# Designing an antibody against acyl carrier protein

The target is a bacterial acyl carrier protein, a small protein that holds growing acyl chains during fatty acid synthesis. Its site is mostly helical, mixing exposed hydrophobic side chains with acidic residues and a small basic patch.

Target sequence: MADDIERKVIDLIARKKKLDPASVTLDSTFERLGVDSLDAADLLFTFEDDFGIVVPDEVATSMRSVGQVVDGLRRLLSTRAEAD

Starting antibody Fv: VH: EVQLQESGPSLVKPSQTLSLTCSVTGDSFTSGPISWIRKFPGNKLEYMGYIYHADLTVYHPSLKSRISITRDTSKNQYYLQLNSVTTEDTATYYCARRRLSYWGQGTSVTVSS VL: DIVLTQSPATLSVTPGDSVSLSCRASQSVDDELHWYQQKSHESPRLLIKYANMLASGIPSRFSGSGSGTDFTLSINSVETEDFGMYFCQQVELHPYTFGGGTKLEIK

Backbone model:
């Protein structure tokens, strides 16, 4: 399940930007990949839908790299319901 | 159980401003991007635009000069304002989460003198 | 703007028939195409996302296929609850656009 998150995020970003999935890594930044704010919004809609989560505004605006997206999604999926 | 409900006037005169509210309710859900879509007579759908994080807005280019989408996060409400309306703006207006199945019921707006 | 042309405009069928609805884009939208159903007196409902992925809660008799410019929504063994309007939407390029719709009606 955790490996599915990384693979799914990489595949979705590569599809959106028409990149070879092998060229997208956890260190890739949105700037380097050419992901603008419009692309990021579309990707977040996709992630919320596919993972069945809601990404808070504060979390979404802090994500600037593939690794940050993967880490953020993992945190939201693993501990959200019991943290309050 | 996220629910969206549009509200506003059903009749607006030409040259006036159309103002609609989308109220979002649910037990634990208070945020997320909201889109506005309208359906013209004759079943034509138009994606008007959306508002997302940090008040990022994206508008249909043909509407950009007269549309404004805003929000009040404390009330979990989203607003559509369309200036200088004409009879061509007569439509049913929906708010929605873009690719989720959560759409409001829609509100019918007629622009007529 | 990317124009989506849906055909036929109206499709009259008997419950139990299998049907295919067409959506053709004026330029490639890769797989960035969604399908919606709108029944009378209801809001639109997402059926298929990304050309071929069944949305949550949608019966398996619905399926989607295609990529690029030619897309198909298929309904295997139409049920009485399936009659209504069907729209495709592209999300490849802003402004996002919808097709003109196909009306599925009882024969």
């Amino acid at each position: 399940m955790a490996d599915d998150i990384e693979r799914k995020v990489i595949d979705l970003i590569a599809r959106k930007k028409k990149l070879d999935p092998a060229s997208v890594t956890l260190d890739s930044t949105f700037e380097r990949l050419g992901v603008d704010s419009l692309d990021a919004a579309d990707l977040l809609f996709t992630f919320e839908d596919d993972f069945g989560i809601v990404v808070p505004d504060e979390v979404a605006t802090s994500m600037r790299s593939v690794g940050q997206v993967v880490d953020g999604l993992r945190r939201l999926l693993s501990t959200r319901a019991e943290a309050d | 159980e996220v629910q969206l409900q549009e509200s506003g006037p059903s009749l607006v005169k030409p040259s006036q401003t159309l103002s609609l509210t989308c109220s979002v309710t649910g037990d634990s859900f208070t945020s997320g991007p909201i889109s506005w879509i309208r359906k013209f007579p004759g079943n034509k759908l138009e994606y008007m635009g959306y508002i997302y994080h940090a008040d990022l807005t994206v508008y249909h280019p043909s509407l950009k000069s007269r549309i404004s989408i805003t929000r009040d996060t404390s009330k979990n409400q989203y607003y559509l304002q369309l200036n200088s309306v004409t009879t061509e703006d007569t439509a049913t207006y929906y708010c929605a989460r873009r690719r989720l199945s959560y759409w409001g019921q829609g509100t019918s707006v007629t622009v007529s003198s | 703007d990317i124009v989506l042309t849906q055909s036929p405009a109206t499709l009259s069928v008997t419950p139990g028939d299998s049907v295919s609805l067409s959506c053709r884009a004026s330029q490639s939208v890769d797989d960035e195409l969604h399908w919606y159903q709108q029944k009378s007196h209801e809001s639109p409902r997402l059926l298929i996302k990304y050309a071929n992925m069944l949305a949550s809660g949608i019966p398996s008799r619905f399926s989607g296929s295609g990529s690029g410019t030619d897309f198909t929504l298929s309904i295997n063994s139409v049920e009485t609850e399936d009659f209504g309007m069907y729209f495709c939407q592209q999300v490849e390029l802003h402004p996002y656009t919808f097709g003109g719709g196909t009306k599925l009606e009882i024969k």

Residues are numbered sequentially along each chain. Every structure and binding outcome here is computed, and none is measured.

## Around target Phe45

The first candidate changes heavy-chain phenylalanine 29 to proline and tyrosine 50 to tryptophan. Basically, this pushes predicted binding nowhere. Pro29 gives up target Val54, which heavy-chain Ser31 picks up, while Trp50 adds target Leu38 to its Ala41 contact. The changes may balance, and the starting design remains the running best.

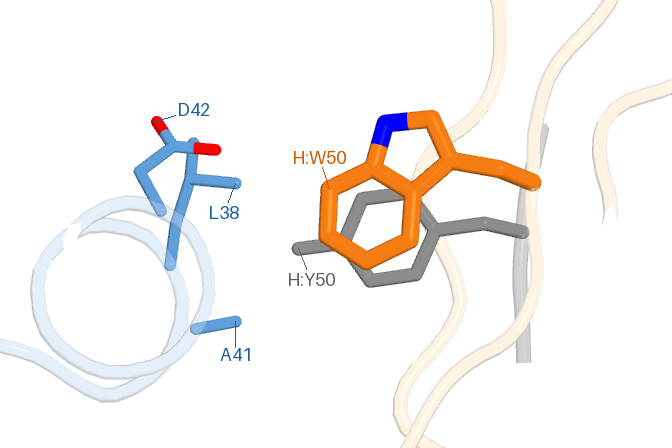
Heavy-chain tyrosine 50 (gray) to tryptophan (orange), with target Leu38, Ala41 and Asp42 in blue. Dashes in these pictures mark polar contacts in a single prediction; the text goes by what most predictions agree on, which may be fewer bonds.

The predicted affinity conferred by heavy-chain phenylalanine 29 to leucine and arginine 98 to glycine roughly equals that of the running best. Leucine keeps the target Val54 contact, and position 98 only grazes target Phe45 either way. Neither mutation is kept.

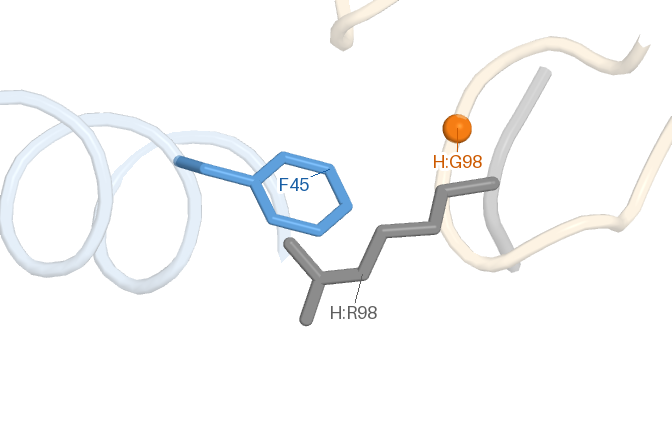
Heavy-chain arginine 98 to glycine near target Phe45, with the old binder overlaid on the new pose.

For the variant with heavy-chain arginine 99 to glutamate and light-chain tyrosine 96 to glutamine, predicted affinity declines. In the running best, Arg99 lies against target Phe45 and hydrogen-bonds to Thr46, while Tyr96 bonds to target Asp42. The candidate cannot be placed reliably, though glutamate plausibly suits this acidic surface poorly.

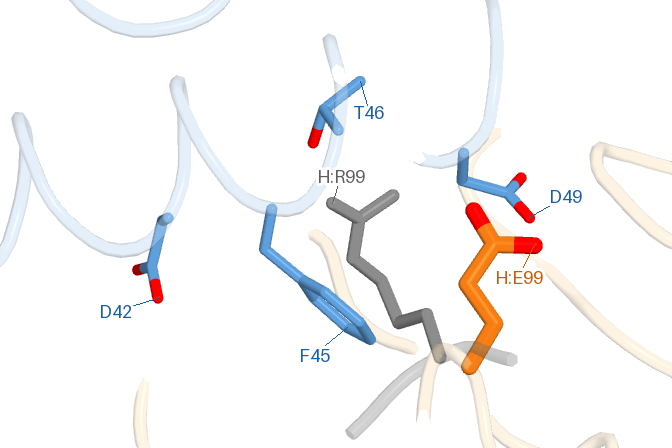
Heavy-chain arginine 99 to glutamate, with target Asp42, Phe45, Thr46 and Asp49.

## The Ala41 patch and the light-chain flank

It would seem that heavy-chain histidine 53 to tyrosine with light-chain tyrosine 50 to lysine leaves predicted affinity much higher. Tyr53 trades a hydrogen bond to target Asp57 for one to the Ala41 backbone, and adds packing against Ala41 and Leu44. Lys50 leaves target Arg15 and Thr46 for a salt bridge with Asp50. Either could drive the gain, and both carry forward.

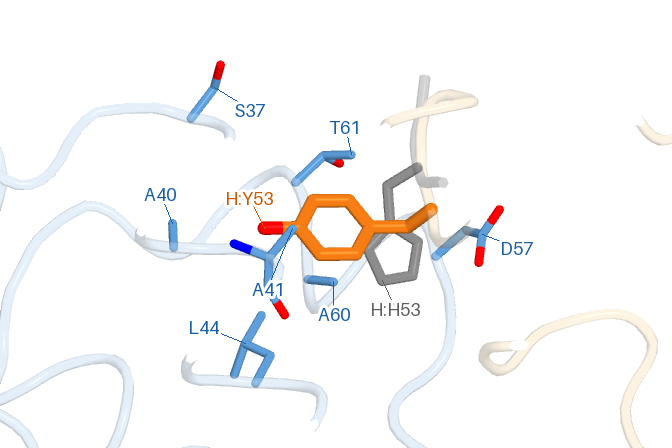
Heavy-chain histidine 53 to tyrosine, with target Ala41, Leu44, Asp57, Ala60 and Thr61.

The next candidate changes heavy-chain glycine 32 to histidine and leucine 56 to tyrosine, plus light-chain glutamate 92 to tryptophan. Basically, this pushes predicted binding sharply downward. No dependable pose emerges, but tryptophan cannot reproduce the salt bridges from Glu92 to target Arg15 and Lys16, which may contribute.

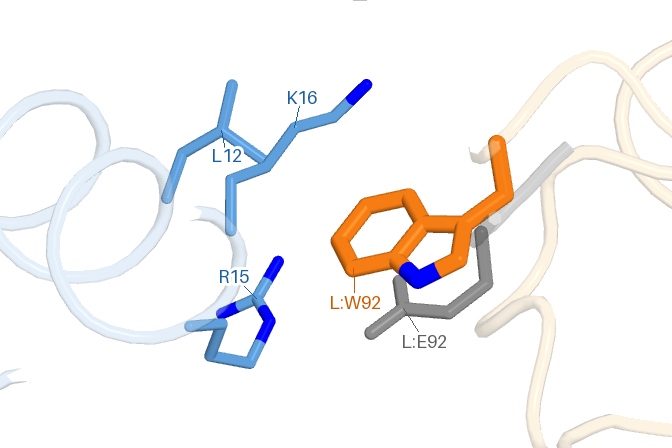
Light-chain glutamate 92 to tryptophan, with target Leu12, Arg15 and Lys16.

The modelled affinity conferred by heavy-chain leucine 56 to tyrosine and light-chain aspartate 30 to tyrosine exceeds that of the running best. Tyr56 keeps leucine's packing and adds a hydrogen bond to target Ser37. Tyr30 still rests on target Arg15, without the salt bridge. Both are kept, so Tyr56 alone probably does not explain the previous drop.

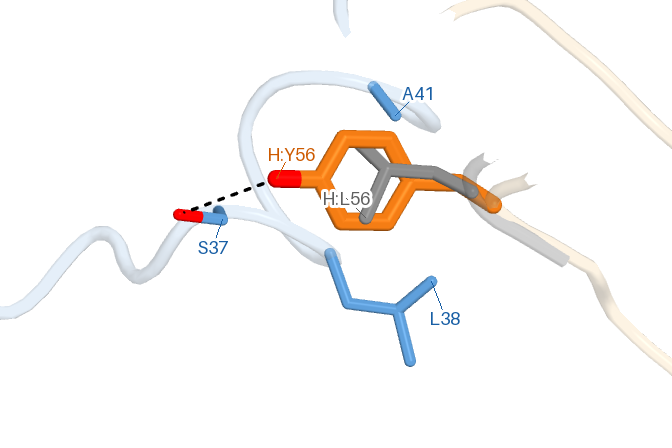
Heavy-chain leucine 56 to tyrosine, with target Ser37, Leu38 and Ala41.

For the variant with heavy-chain serine 31 to threonine and tyrosine 56 to tryptophan, computed affinity declines steeply. Position 31 hardly engages the target either way. Trp56 loses the bond to target Ser37 and the packing on Leu38 and Ala41, and heavy-chain Tyr53 also loses its Ala41 packing. The indole may be too bulky here.

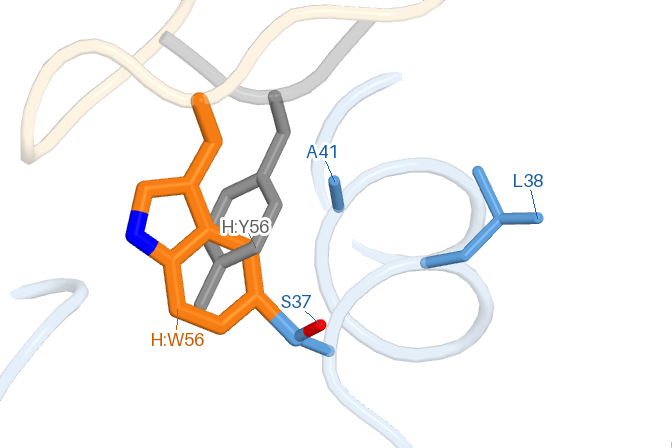
Heavy-chain tyrosine 56 to tryptophan, with target Ser37, Leu38 and Ala41.

It would seem that heavy-chain tyrosine 56 to isoleucine with light-chain valine 91 to phenylalanine leaves modelled affinity higher. Ile56 still touches target Ser37 and Ala41, though without a hydrogen bond, and Phe91 reaches target Phe45, which valine does not. The new aromatic contact may outweigh the lost bond. Both mutations join the running best.

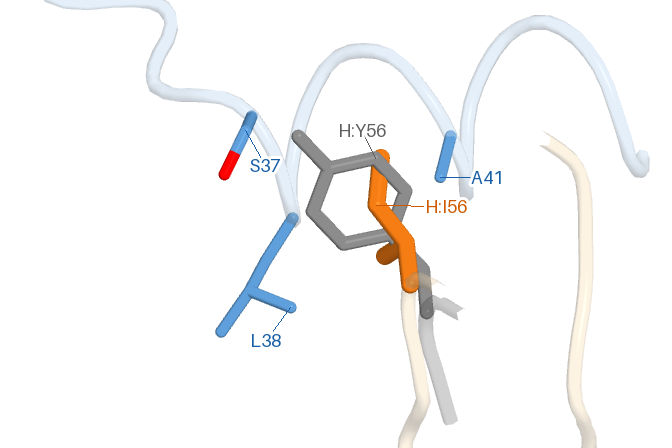
Heavy-chain tyrosine 56 to isoleucine, with target Ser37, Leu38 and Ala41.

## From target Leu44 to Asp57

Now take heavy-chain serine 31 to lysine, tyrosine 53 to arginine and alanine 54 to histidine. Basically, they push computed binding far downward. Arg53 forms salt bridges with target Glu48 and Asp57 but abandons Ala41 and Thr61, and heavy-chain Arg71 loses its own Asp57 bridge. His54 settles against target Asp57, while Lys31 loses target Pro56. The new charge pairs apparently do not repay these losses.

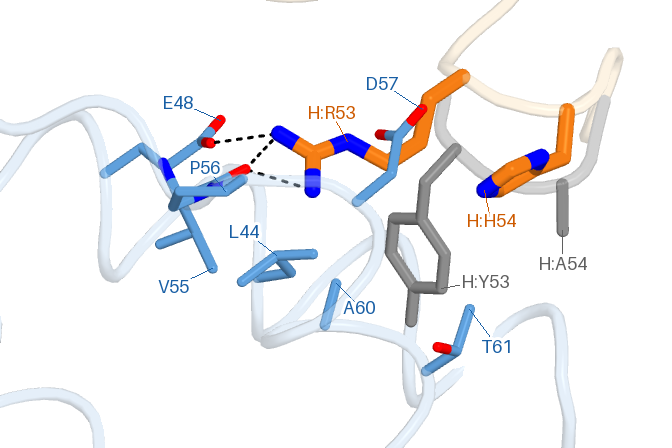
Heavy-chain tyrosine 53 to arginine and alanine 54 to histidine, with target Leu44, Glu48 and Asp57.

The predicted affinity conferred by heavy-chain tyrosine 53 to threonine and arginine 98 to tyrosine trails far behind that of the running best. Thr53 bonds to target Asp57 but seems too short to reach Ala41 and Leu44. Position 98 stays marginal.

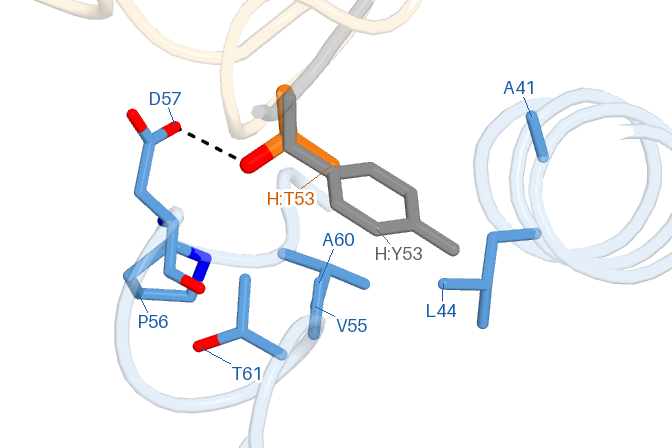
Heavy-chain tyrosine 53 to threonine, with target Ala41, Leu44, Asp57 and Ala60.

For the variant with heavy-chain tyrosine 52 to lysine and light-chain tyrosine 30 to isoleucine, expected affinity falls sharply. In the running best, Tyr52 covers target Ala41, Leu44 and Phe45 and bonds to Glu48, while Tyr30 meets target Arg15. Losing these broad rings may matter, but the new pose is too uncertain to tell.

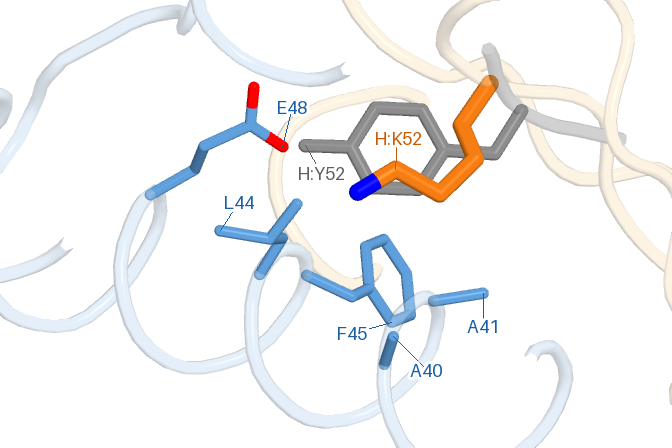
Heavy-chain tyrosine 52 to lysine, with target Ala41, Leu44, Phe45 and Glu48.

It would seem that heavy-chain tyrosine 53 to arginine with light-chain phenylalanine 91 to tyrosine leaves predicted affinity much lower. Tyr91 retains target Phe45 and adds a backbone hydrogen bond with Lys16. Arg53 again exchanges target Ala41 for salt bridges, making it the likelier cause, although heavy-chain Tyr50 also loses its bonds to target Asp42.

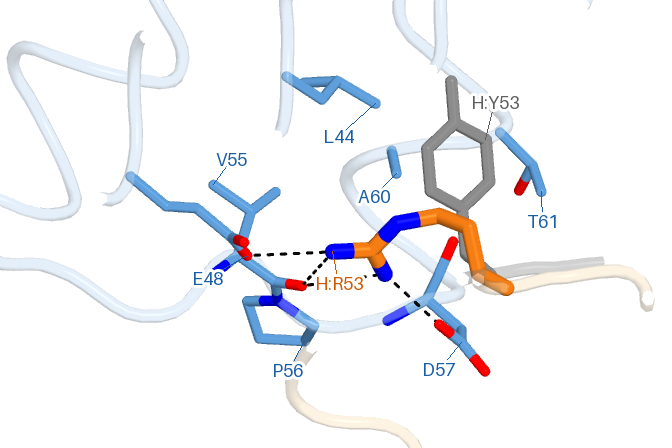
Heavy-chain tyrosine 53 to arginine, with target Glu48, Val55, Asp57 and Ala60.

Another candidate combines heavy-chain proline 33 to isoleucine, serine 35 to glycine and tyrosine 53 to phenylalanine. Basically, this pushes modelled binding steeply downward. Ile33 keeps target Phe45, and Gly35 gives up only a faint contact. Phe53 preserves the packing but loses the bond to the target Ala41 backbone, suggesting that the hydroxyl matters. However, bonds to target Asp42 also disappear, and no mutation is isolated.

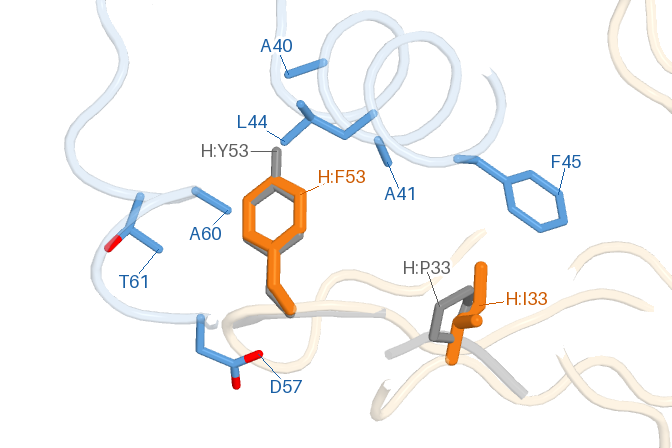
Heavy-chain tyrosine 53 to phenylalanine and proline 33 to isoleucine, with target Ala41, Leu44 and Phe45.

The computed affinity conferred by heavy-chain glycine 32 to serine and arginine 99 to glutamine, with light-chain glutamate 92 to aspartate, trails that of the running best by a wide margin. Gln99 loses the target Asp49 salt bridge and Thr46 bond, and the shorter Asp92 loses its bridge to target Lys16. New contacts from Ser32 to target Val54 and Gln99 to target Glu48 apparently cannot compensate.

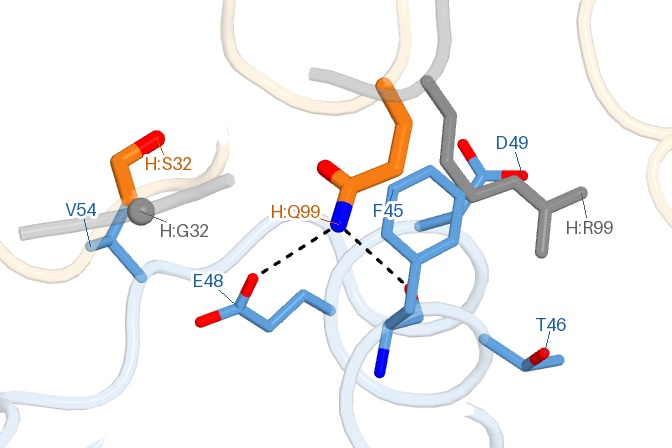
Heavy-chain arginine 99 to glutamine and glycine 32 to serine, with target Thr46, Glu48, Asp49 and Val54.

For the variant with heavy-chain tyrosine 53 to histidine and isoleucine 56 to leucine, predicted affinity declines greatly. Leu56 touches the same residues as isoleucine. His53 bonds to target Glu48, Val55 and Asp57 but leaves Ala41 and Leu44, so extra polar bonds again seem a poor substitute for tyrosine's fit.

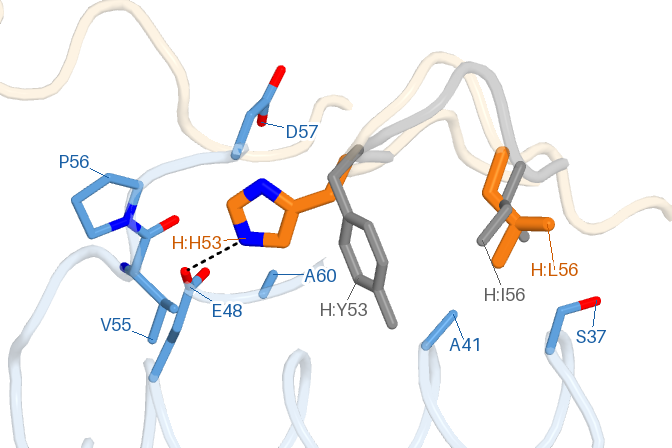
Heavy-chain tyrosine 53 to histidine and isoleucine 56 to leucine, with target Ser37, Ala41, Glu48 and Asp57.

## Target Leu38 and Asp42

It would seem that heavy-chain phenylalanine 29 to serine and valine 58 to tyrosine, with light-chain methionine 53 to threonine, leave predicted affinity higher. Tyr58 lies against target Leu38, which valine only brushes. Ser29 largely releases target Val54, heavy-chain Ser31 gains bonds to target Asp57, and light-chain position 53 still makes no lasting contact. Either the packing or the bonds could explain the gain, and all three mutations are kept.

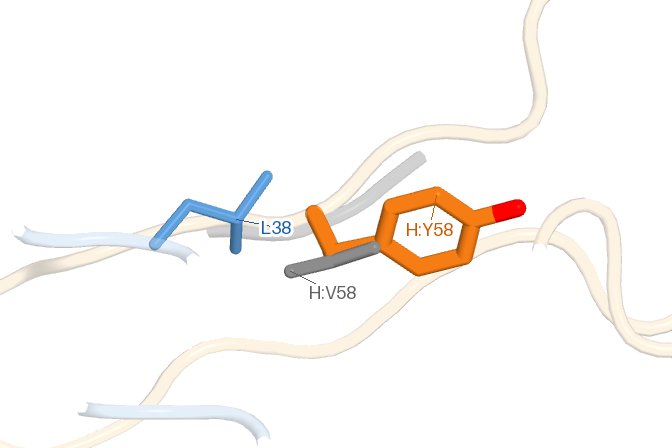
Heavy-chain valine 58 to tyrosine, with target Leu38.

Consider heavy-chain tyrosine 50 to phenylalanine with light-chain tyrosine 30 to leucine. Basically, this pushes expected binding downward. Leu30 keeps target Arg15. Phe50 retains target Phe45 and gains Leu38, but without a hydroxyl it loses the bonds to Asp42, a plausible cost.

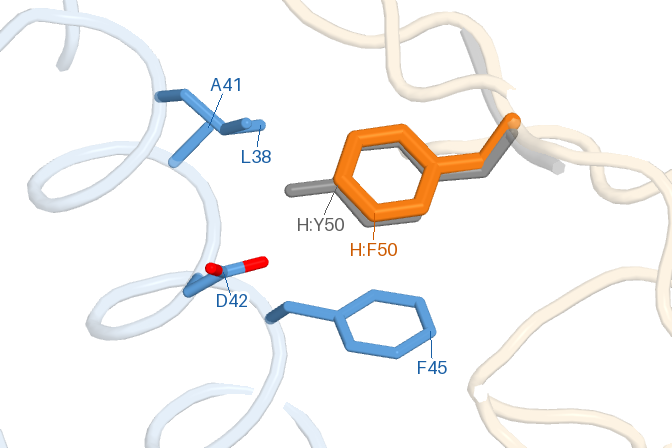
Heavy-chain tyrosine 50 to phenylalanine, with target Leu38, Ala41, Asp42 and Phe45.

## The whole interface

The overall best carries heavy-chain Ser29, Tyr53, Ile56 and Tyr58, with light-chain Tyr30, Lys50, Thr53 and Phe91. It is predicted to bind far better than the start, through a confidently modelled interface.

Final sequence: VH: EVQLQESGPSLVKPSQTLSLTCSVTGDSSTSGPISWIRKFPGNKLEYMGYIYYADITYYHPSLKSRISITRDTSKNQYYLQLNSVTTEDTATYYCARRRLSYWGQGTSVTVSS VL: DIVLTQSPATLSVTPGDSVSLSCRASQSVYDELHWYQQKSHESPRLLIKKANTLASGIPSRFSGSGSGTDFTLSINSVETEDFGMYFCQQFELHPYTFGGGTKLEIK

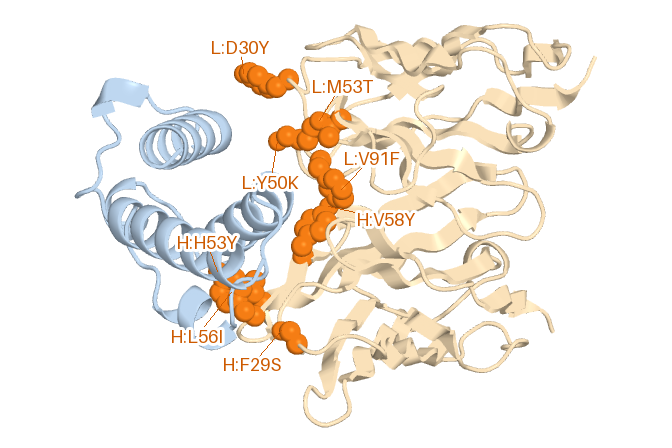
The final complex, with the target pale blue, the binder pale orange and mutated side chains as orange spheres.

The predictions favor aromatic side chains over target Ala41, Leu44 and Phe45, especially rings that also hydrogen-bond. Heavy-chain Tyr53 has the strongest support, since every candidate replacing it fares much worse, though always alongside other mutations. Heavy-chain Tyr50 and Tyr52 and light-chain Phe91 extend this cover, while heavy-chain Ile56 and Tyr58 suit the edge at target Leu38.

Around that core, the predictions favor complementary charge: heavy-chain Arg71 by target Asp57, heavy-chain Arg99 near target Thr46 and Asp49, light-chain Lys50 by target Asp50, and light-chain Glu92 by target Arg15 and Lys16. They argue against tryptophan at heavy-chain 56, removing the positive charge at heavy-chain 99, shortening or neutralizing light-chain Glu92, and trading the central tyrosines for charged or smaller side chains.